Minibinder variants against a Caenorhabditis elegans MANF homolog

The surface covered by this binder, on the mesencephalic astrocyte-derived neurotrophic factor (MANF) homolog of Caenorhabditis elegans, has two parts: an aromatic patch beside a loop, and a region rich in lysine and arginine. The 79-residue minibinder lies across them with its first two helices. All structures and binding effects here are computed predictions, and none was measured.

Target sequence: AAPQCEVCKKVLDDVMAKVPAGDKSKPDAIGKVIREHCETTRNKENKFCFYIGALPESATSIMNEVTKPLSWSMPTEKVCLEKLKGKDAQICELKYDKPLDWKTIDLKKMRVKELKNILGEWGEVCKGCTEKAELIKRIEELKPKYVKEEL

Starting binder: GIPELAIEIKQAMRRIRELGFAAEEMDDEKYMKVDRIVKRAFKRARREMARGPKTEAEARAILRRARRSEREIRKIMNA

Predicted structure:
């Protein structure tokens, strides 16, 4: 199936919603909002930010390939599919994880990476955790805050 | 000079992040060790880049720390 670039589209939509109306034609202003937005991203969205060069540690940057088309009012989906996919295939290969079915999952059987992704989606950390069991305990403690039976 | 060293620092940090991504596919013990080192390296690098090195010696020290982290990660992944 063709890649949807869903993570790219979502991040750029969120960014453009934050850009003041008077700045939407200014690549540098858009870039500033991208970098600020990327500071708070986690999981797949943080990977997207890394790939486009929006994080301080990025060695190369394709930010102009993002900000210029956006400043021309190109729709975000078109920017992702027509401008960015060809620059780095990893950008459009990013996909969000399927929602967890909390009624059926067994945290003990999940990979550590998956457990960390849960915390990342919640914006939470497990300070000083050196064992899988500590991650599971932290997730269980936080579960009532983030996992709503009726919502 | 400092500009050339800054490029090398960013290249080392990129390799560290990529190794962190690769470690996600390894067994849990290796992944946890690698992830801790990656996170520590990036927290340090963010602080150091915000302050900005004033001398070549400072920039070289930053580069050495990044390269040490990279070697440590590779050693764990190859164990």
């Amino acid at each position: 199936a063709a890649p949807q670039c869903e993570v790219c589209k979502k991040v750029l939509d969120d960014v453009m919603a934050k850009v003041p109306a008077g700045d939407k034609s200014k690549p540098d202003a858009i870039g500033k909002v991208i970098r600020e937005h990327c500071e708070t991203t986690r999981n797949k969205e943080n990977k997207f930010c890394f790939y486009i060069g929006a994080l301080p540690e990025s060695a190369t940057s394709i930010m102009n390939e993002v900000t210029k088309p956006l400043s021309w009012s190109m729709p975000t989906e078109k920017v992702c599919l027509e401008k960015l996919k060809g620059k780095d295939a990893q950008i459009c290969e990013l996909k969000y994880d399927k929602p967890l079915d909390w009624k059926t999952i067994d945290l003990k059987k999940m990979r550590v990476k998956e457990l960390k992704n849960i915390l990342g989606e919640w914006g939470e950390v497990c300070k000083g955790c050196t064992e899988k069991a500590e991650l599971i305990k932290r997730i269980e403690e936080l579960k009532p805050k983030y996992v709503k039976e009726e919502l | 000079g400092i500009p050339e060293l800054a490029i090398e620092i960013k290249q080392a940090m990129r390799r560290i992040r990529e190794l962190g991504f690769a470690a996600e596919e390894m067994d849990d013990e290796k992944y946890m060790k690698v992830d801790r080192i990656v996170k520590r390296a990036f927290k340090r690098a963010r602080r150091e880049m915000a302050r900005g090195p004033k001398t070549e010696a400072e920039a070289r020290a930053i580069l050495r720390r990044a390269r040490r982290s990279e070697r440590e990660i590779r050693k764990i992944m190859n164990a």

Each mutant is made from, and compared with, the incumbent, the best binder so far.

1. How do Gln11→Phe, Arg17→Tyr and Met26→Asp alter recognition of the target? Predicted recognition is about the same, so the starting design stays. In helix 1, Tyr17 gives up a salt bridge to target Glu57 but adds the target's Lys47 and Tyr51 to its Phe50 contact, while Phe11 meets target Thr60. New packing may offset the lost charge pair. Loop residue 26 hydrogen-bonds to target Arg111 through its backbone with either side chain.

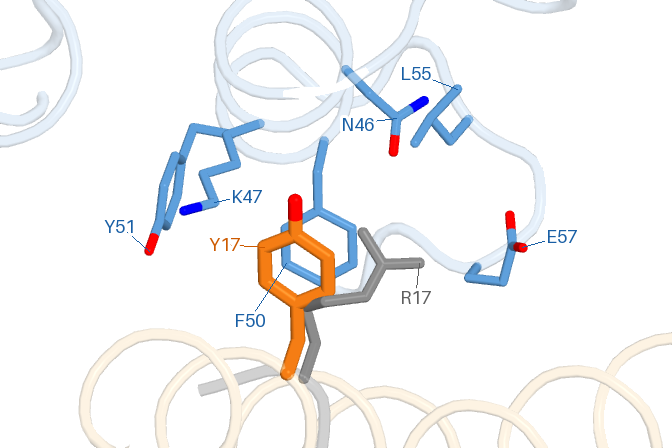
Arg17→Tyr, with the old side chain gray, the new one orange, and target residues including Lys47, Phe50, Tyr51 and Glu57 blue. In every panel, a dashed line is a polar contact in that particular model; the text goes by what most predictions agree on, which may be fewer bonds.

2. What do Arg14→Asn, Asp27→Trp and Arg46→Asn do to binding? They weaken predicted binding and are dropped. Asn14 keeps target Phe50 and adds Ala59, and loop residue 27 only grazes target Arg111 in either form. In helix 2, the short, neutral Asn46 loses arginine's salt bridge to target Glu39, one possible contributor.

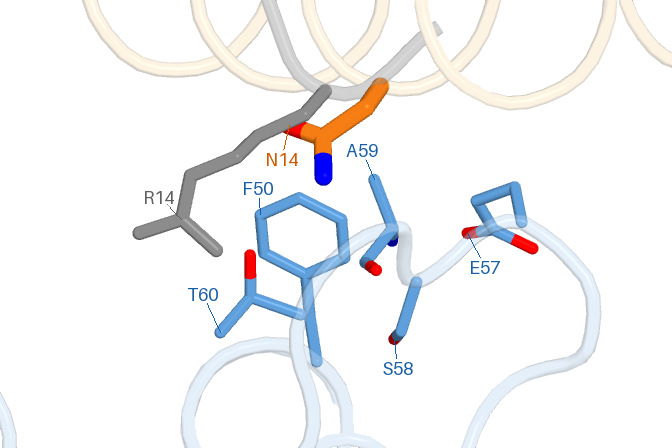
Arg14→Asn beside target Phe50 and the loop from Glu57 to Thr60.

3. What happens to the interaction with Arg17→Trp, Asp28→Trp and Tyr31→Ile? It is predicted to loosen greatly, and the incumbent stays. The mutant cannot be placed reliably, so only the old contacts offer clues. Asp28 paired with the target's Arg111 and Lys132 and hydrogen-bonded to its Val112 backbone, Tyr31 lay against target Val112, Lys113 and Lys116, and Arg17 paired with target Glu57. Bulky, uncharged tryptophans cannot replace those salt bridges, though no single mutation can be blamed.

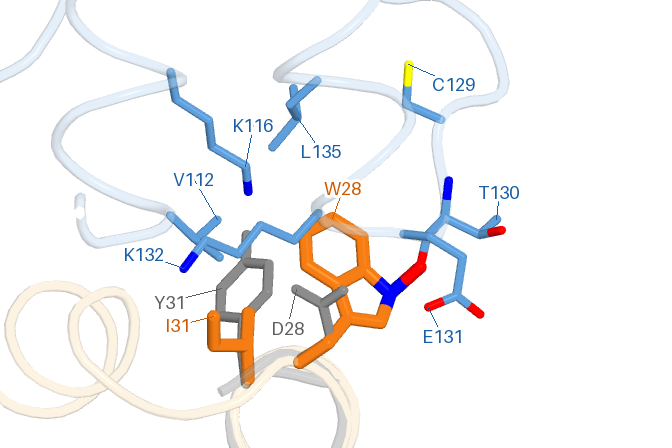
Asp28→Trp and Tyr31→Ile near target Val112, Lys116 and Lys132, with the old binder overlaid on the new pose.

4. Do Lys10→Leu, Arg17→Leu and Glu25→Gln cost any binding? Yes, predicted binding falls, and these helix 1 mutations are discarded. Leu17 still touches target Phe50 but cannot pair with Glu57, Leu10 only brushes target Ala59, where lysine rested, and residue 25 remains peripheral. Binder Asp28 also loses target Arg111. Lost charge pairs may explain the decline, although binder Arg46 picks up target Glu57.

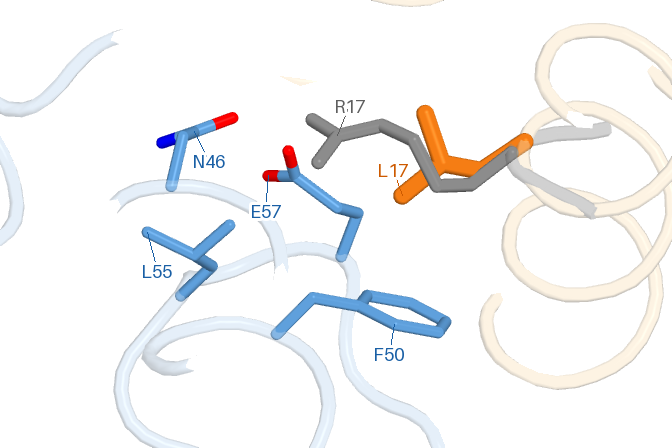
Arg17→Leu with target Asn46, Phe50, Leu55 and Glu57.

5. How do Lys10→Arg and Arg14→His affect the thermodynamic favourability of binding? Computed favourability goes up, and this mutant becomes the incumbent. His14 keeps target Phe50 while packing against Ala59 and hydrogen-bonding to its backbone. Residue 10 shifts from target Ala59 to Glu57. A compact, polar ring seems suited to the junction of aromatic patch and loop, but the gain belongs to the pair.

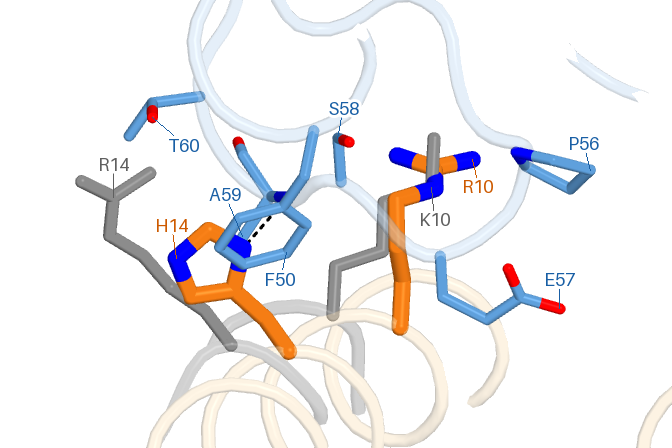
Arg14→His and Lys10→Arg with target Phe50, Glu57 and Ala59.

6. How is recognition altered by Asp35→Arg and Phe42→Tyr? Modelled recognition worsens, so neither is kept. In helix 2, Asp35 formed a salt bridge with target Lys116, whereas arginine puts a positive charge beside that lysine. Repulsion probably outweighs the gains, which include a hydrogen bond from Tyr42 to target Glu57.

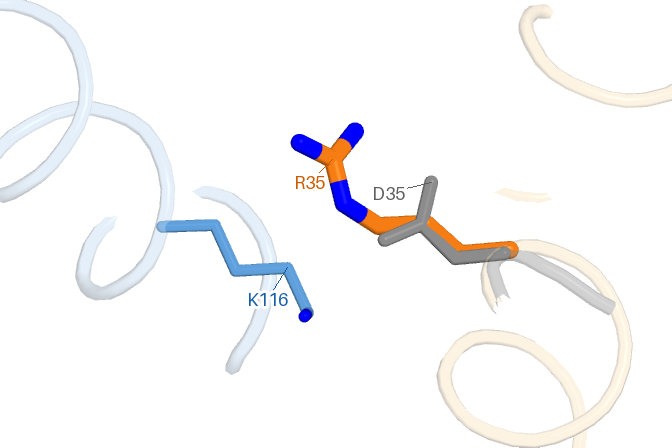
Asp35→Arg next to target Lys116.

7. What do Arg17→Lys and Tyr31→Phe do to binding? Predicted binding holds steady, and the incumbent remains. Lys17 preserves arginine's contacts with the target's Asn46, Phe50 and Glu57, including the salt bridge. Phe31 rests on target Val112, Lys113 and Lys116 as tyrosine did, suggesting that the hydroxyl is dispensable.

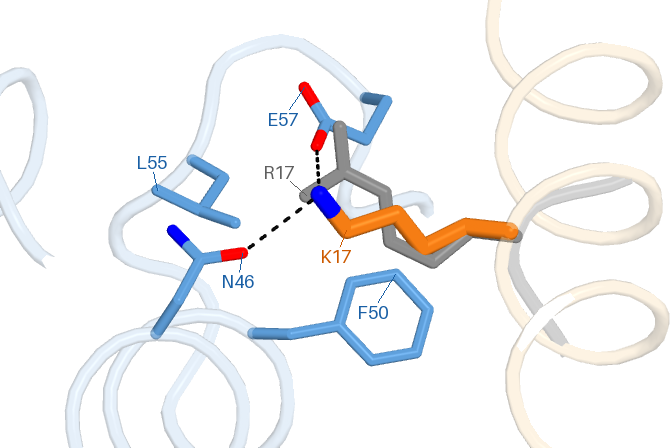
Arg17→Lys among target Asn46, Phe50, Leu55 and Glu57.

8. What becomes of the interaction with Ala6→Leu, Tyr31→Phe and Lys39→Glu? It is expected to hold, and nothing is carried forward. Residue 6 makes no lasting target contact, and Phe31 again keeps tyrosine's partners. Glu39 removes a positive charge near target Lys116 but forms no steady contact of its own, which may be why no benefit appears.

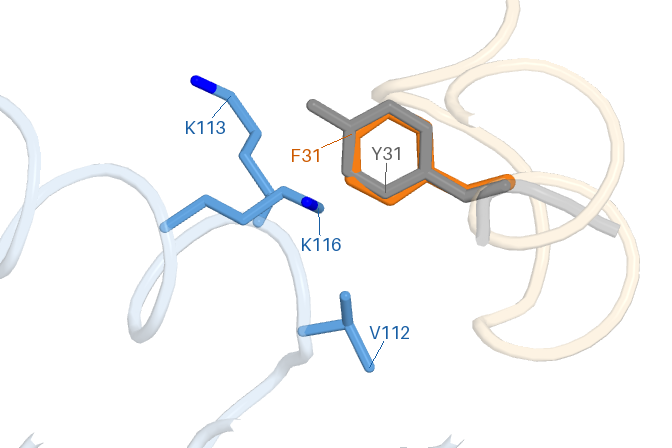
Tyr31→Phe against target Val112, Lys113 and Lys116.

9. Do Phe21→Trp, Tyr31→Phe and Phe42→Leu cost anything in binding? No, predicted binding improves, and all three enter the incumbent. Each keeps its target partners: Lys47, Phe50 and Tyr51 for Trp21, Val112, Lys113 and Lys116 for Phe31, and Glu57 for Leu42. Binder His14 gains a backbone-to-backbone hydrogen bond with target Glu57, and binder Arg46 reaches target Pro56, though two polar contacts disappear elsewhere. The smaller leucine may let the binder settle against that loop, but its effect is not isolated.

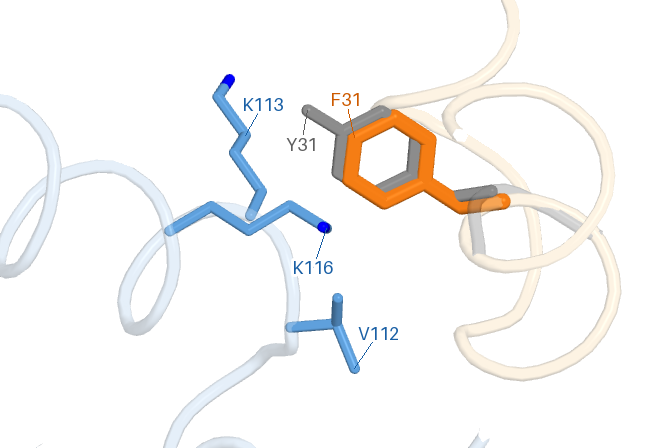
Tyr31→Phe with target Val112, Lys113 and Lys116 alongside.

10. How do Glu25→Gln, Met26→Glu and Arg36→Thr change recognition? It is essentially unchanged in the prediction, so the incumbent stands. Neutral Gln25 loses a salt bridge to target Lys113, apparently an expendable one. Glu26 retains the backbone hydrogen bond to target Arg111, and Thr36 gives up only a glancing contact with target Thr130.

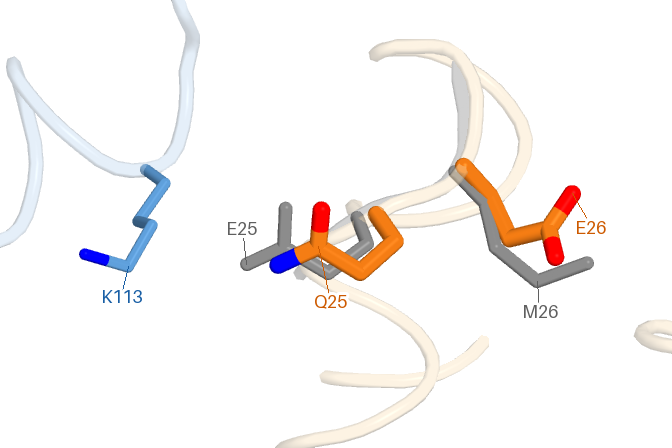
Met26→Glu and Glu25→Gln near target Lys113.

11. How is the favourability of binding affected by Trp21→Glu, Phe31→Lys and Arg46→Trp? Computed favourability hardly moves, and the mutations are not kept. Glu21 loses target Phe50 but retains Lys47 and hydrogen-bonds to Tyr51. Lys31 keeps only target Val112, while Trp46 holds target Pro56 without the Glu57 salt bridge. Restored polar contacts, binder Arg17 to target Asn46 and binder Glu24 to target Lys47, may compensate, but the contacts do not fully explain this tolerance.

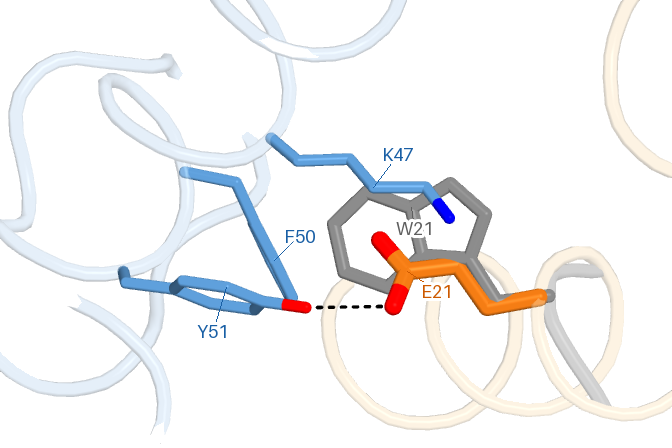
Trp21→Glu facing target Lys47, Phe50 and Tyr51.

12. What do Glu25→Asp and Arg46→His do to binding? Nothing notable is predicted, and the incumbent stays. Asp25, though shorter, still pairs with target Lys113. His46 remains on target Pro56 and exchanges the salt bridge to Glu57 for a hydrogen bond, so both positions keep their partners.

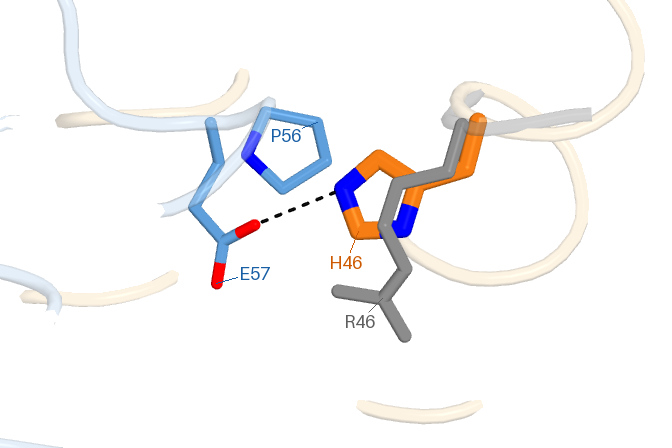
Arg46→His beside target Pro56 and Glu57.

13. What do Met32→Trp and Arg51→Glu do to the interaction? They loosen the modelled interaction and are set aside. In helix 2, Trp32 adds target Cys129 and Lys132 to methionine's contacts. However, binder Asp28 loses its salt bridge to that lysine, and binder Phe31 loses target Lys116, so the large ring may crowd its neighbours. Residue 51 has no steady target contact, though its charge reversal could matter indirectly.

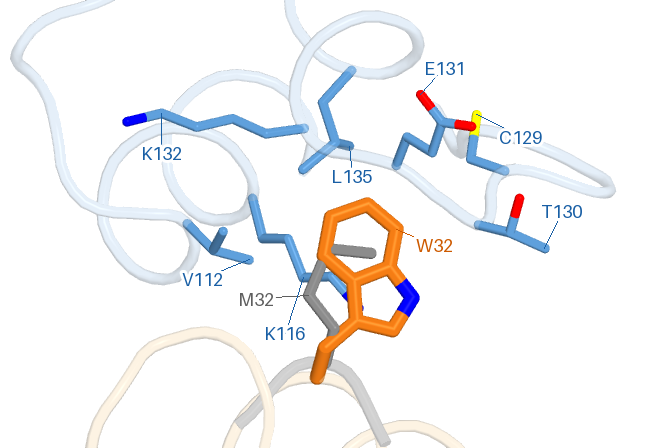
Met32→Trp amid target Val112, Lys116, Cys129 to Lys132, and Leu135.

14. Do Arg17→Lys, Trp21→Phe and Lys75→Arg cost any binding? No, the prediction is a gain, and this mutant becomes the incumbent. Lys17 keeps the target's Phe50 and Glu57 and adds a hydrogen bond to its Asn46. Phe21, the starting residue, covers the same target residues as tryptophan, and binder Glu24 regains its salt bridge to target Lys47. Arg75, in helix 3, makes no lasting target contact. The two smaller side chains may fit the aromatic patch better together, but no mutation is tested alone.

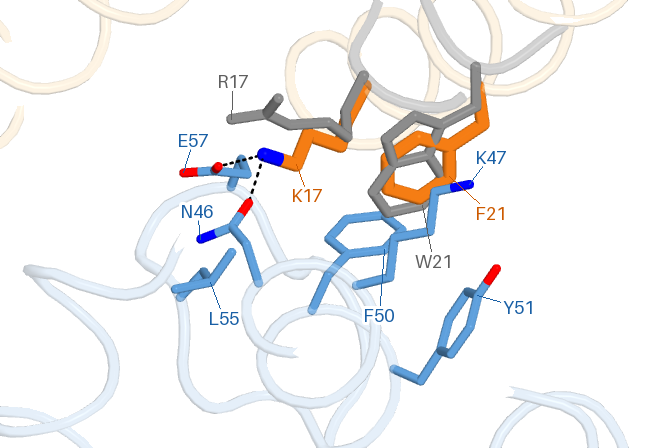
Arg17→Lys and Trp21→Phe with target Asn46, Lys47, Phe50, Tyr51 and Glu57.

Mutant 14 is the best overall, with a confidently modelled interface and far better predicted binding than the start. It carries Lys10→Arg, Arg14→His, Arg17→Lys, Tyr31→Phe, Phe42→Leu and Lys75→Arg.

Final binder: GIPELAIEIRQAMHRIKELGFAAEEMDDEKFMKVDRIVKRALKRARREMARGPKTEAEARAILRRARRSEREIRRIMNA

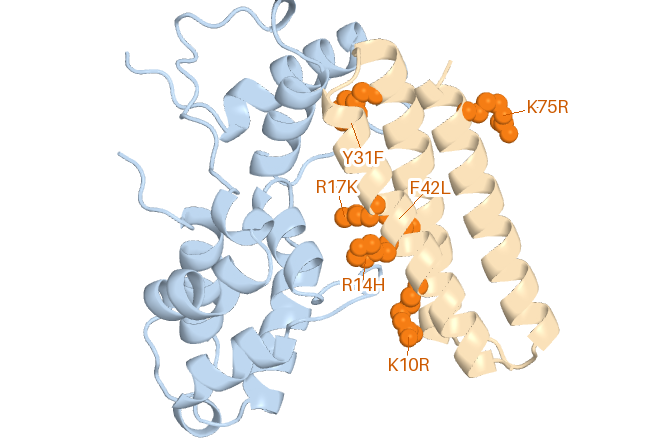
The whole final complex, with the target pale blue, the binder pale orange, and side chains that differ from the start as orange spheres.

Around the target's Phe50 and neighbouring loop, the predictions favour a binder combining His14 for backbone hydrogen bonds, Lys17 for packing and charge pairing, Phe21 on the aromatic patch, and Leu42 and Arg46 along the loop. Facing the target's basic residues, they favour acidic side chains at binder positions 24, 28 and 35, with Phe31 and flexible Met32 covering target Val112. Binder positions 25 and 26 tolerate change, as do 21 and 31 in some combinations.

The binder changes to avoid, each seen only alongside other mutations, are a positive charge at 35, tryptophan at 28 or 32, leucine or tryptophan at 17, and asparagine at 46. In these models, a side chain that touches more of the target does not necessarily improve binding, especially when nearby salt bridges are lost.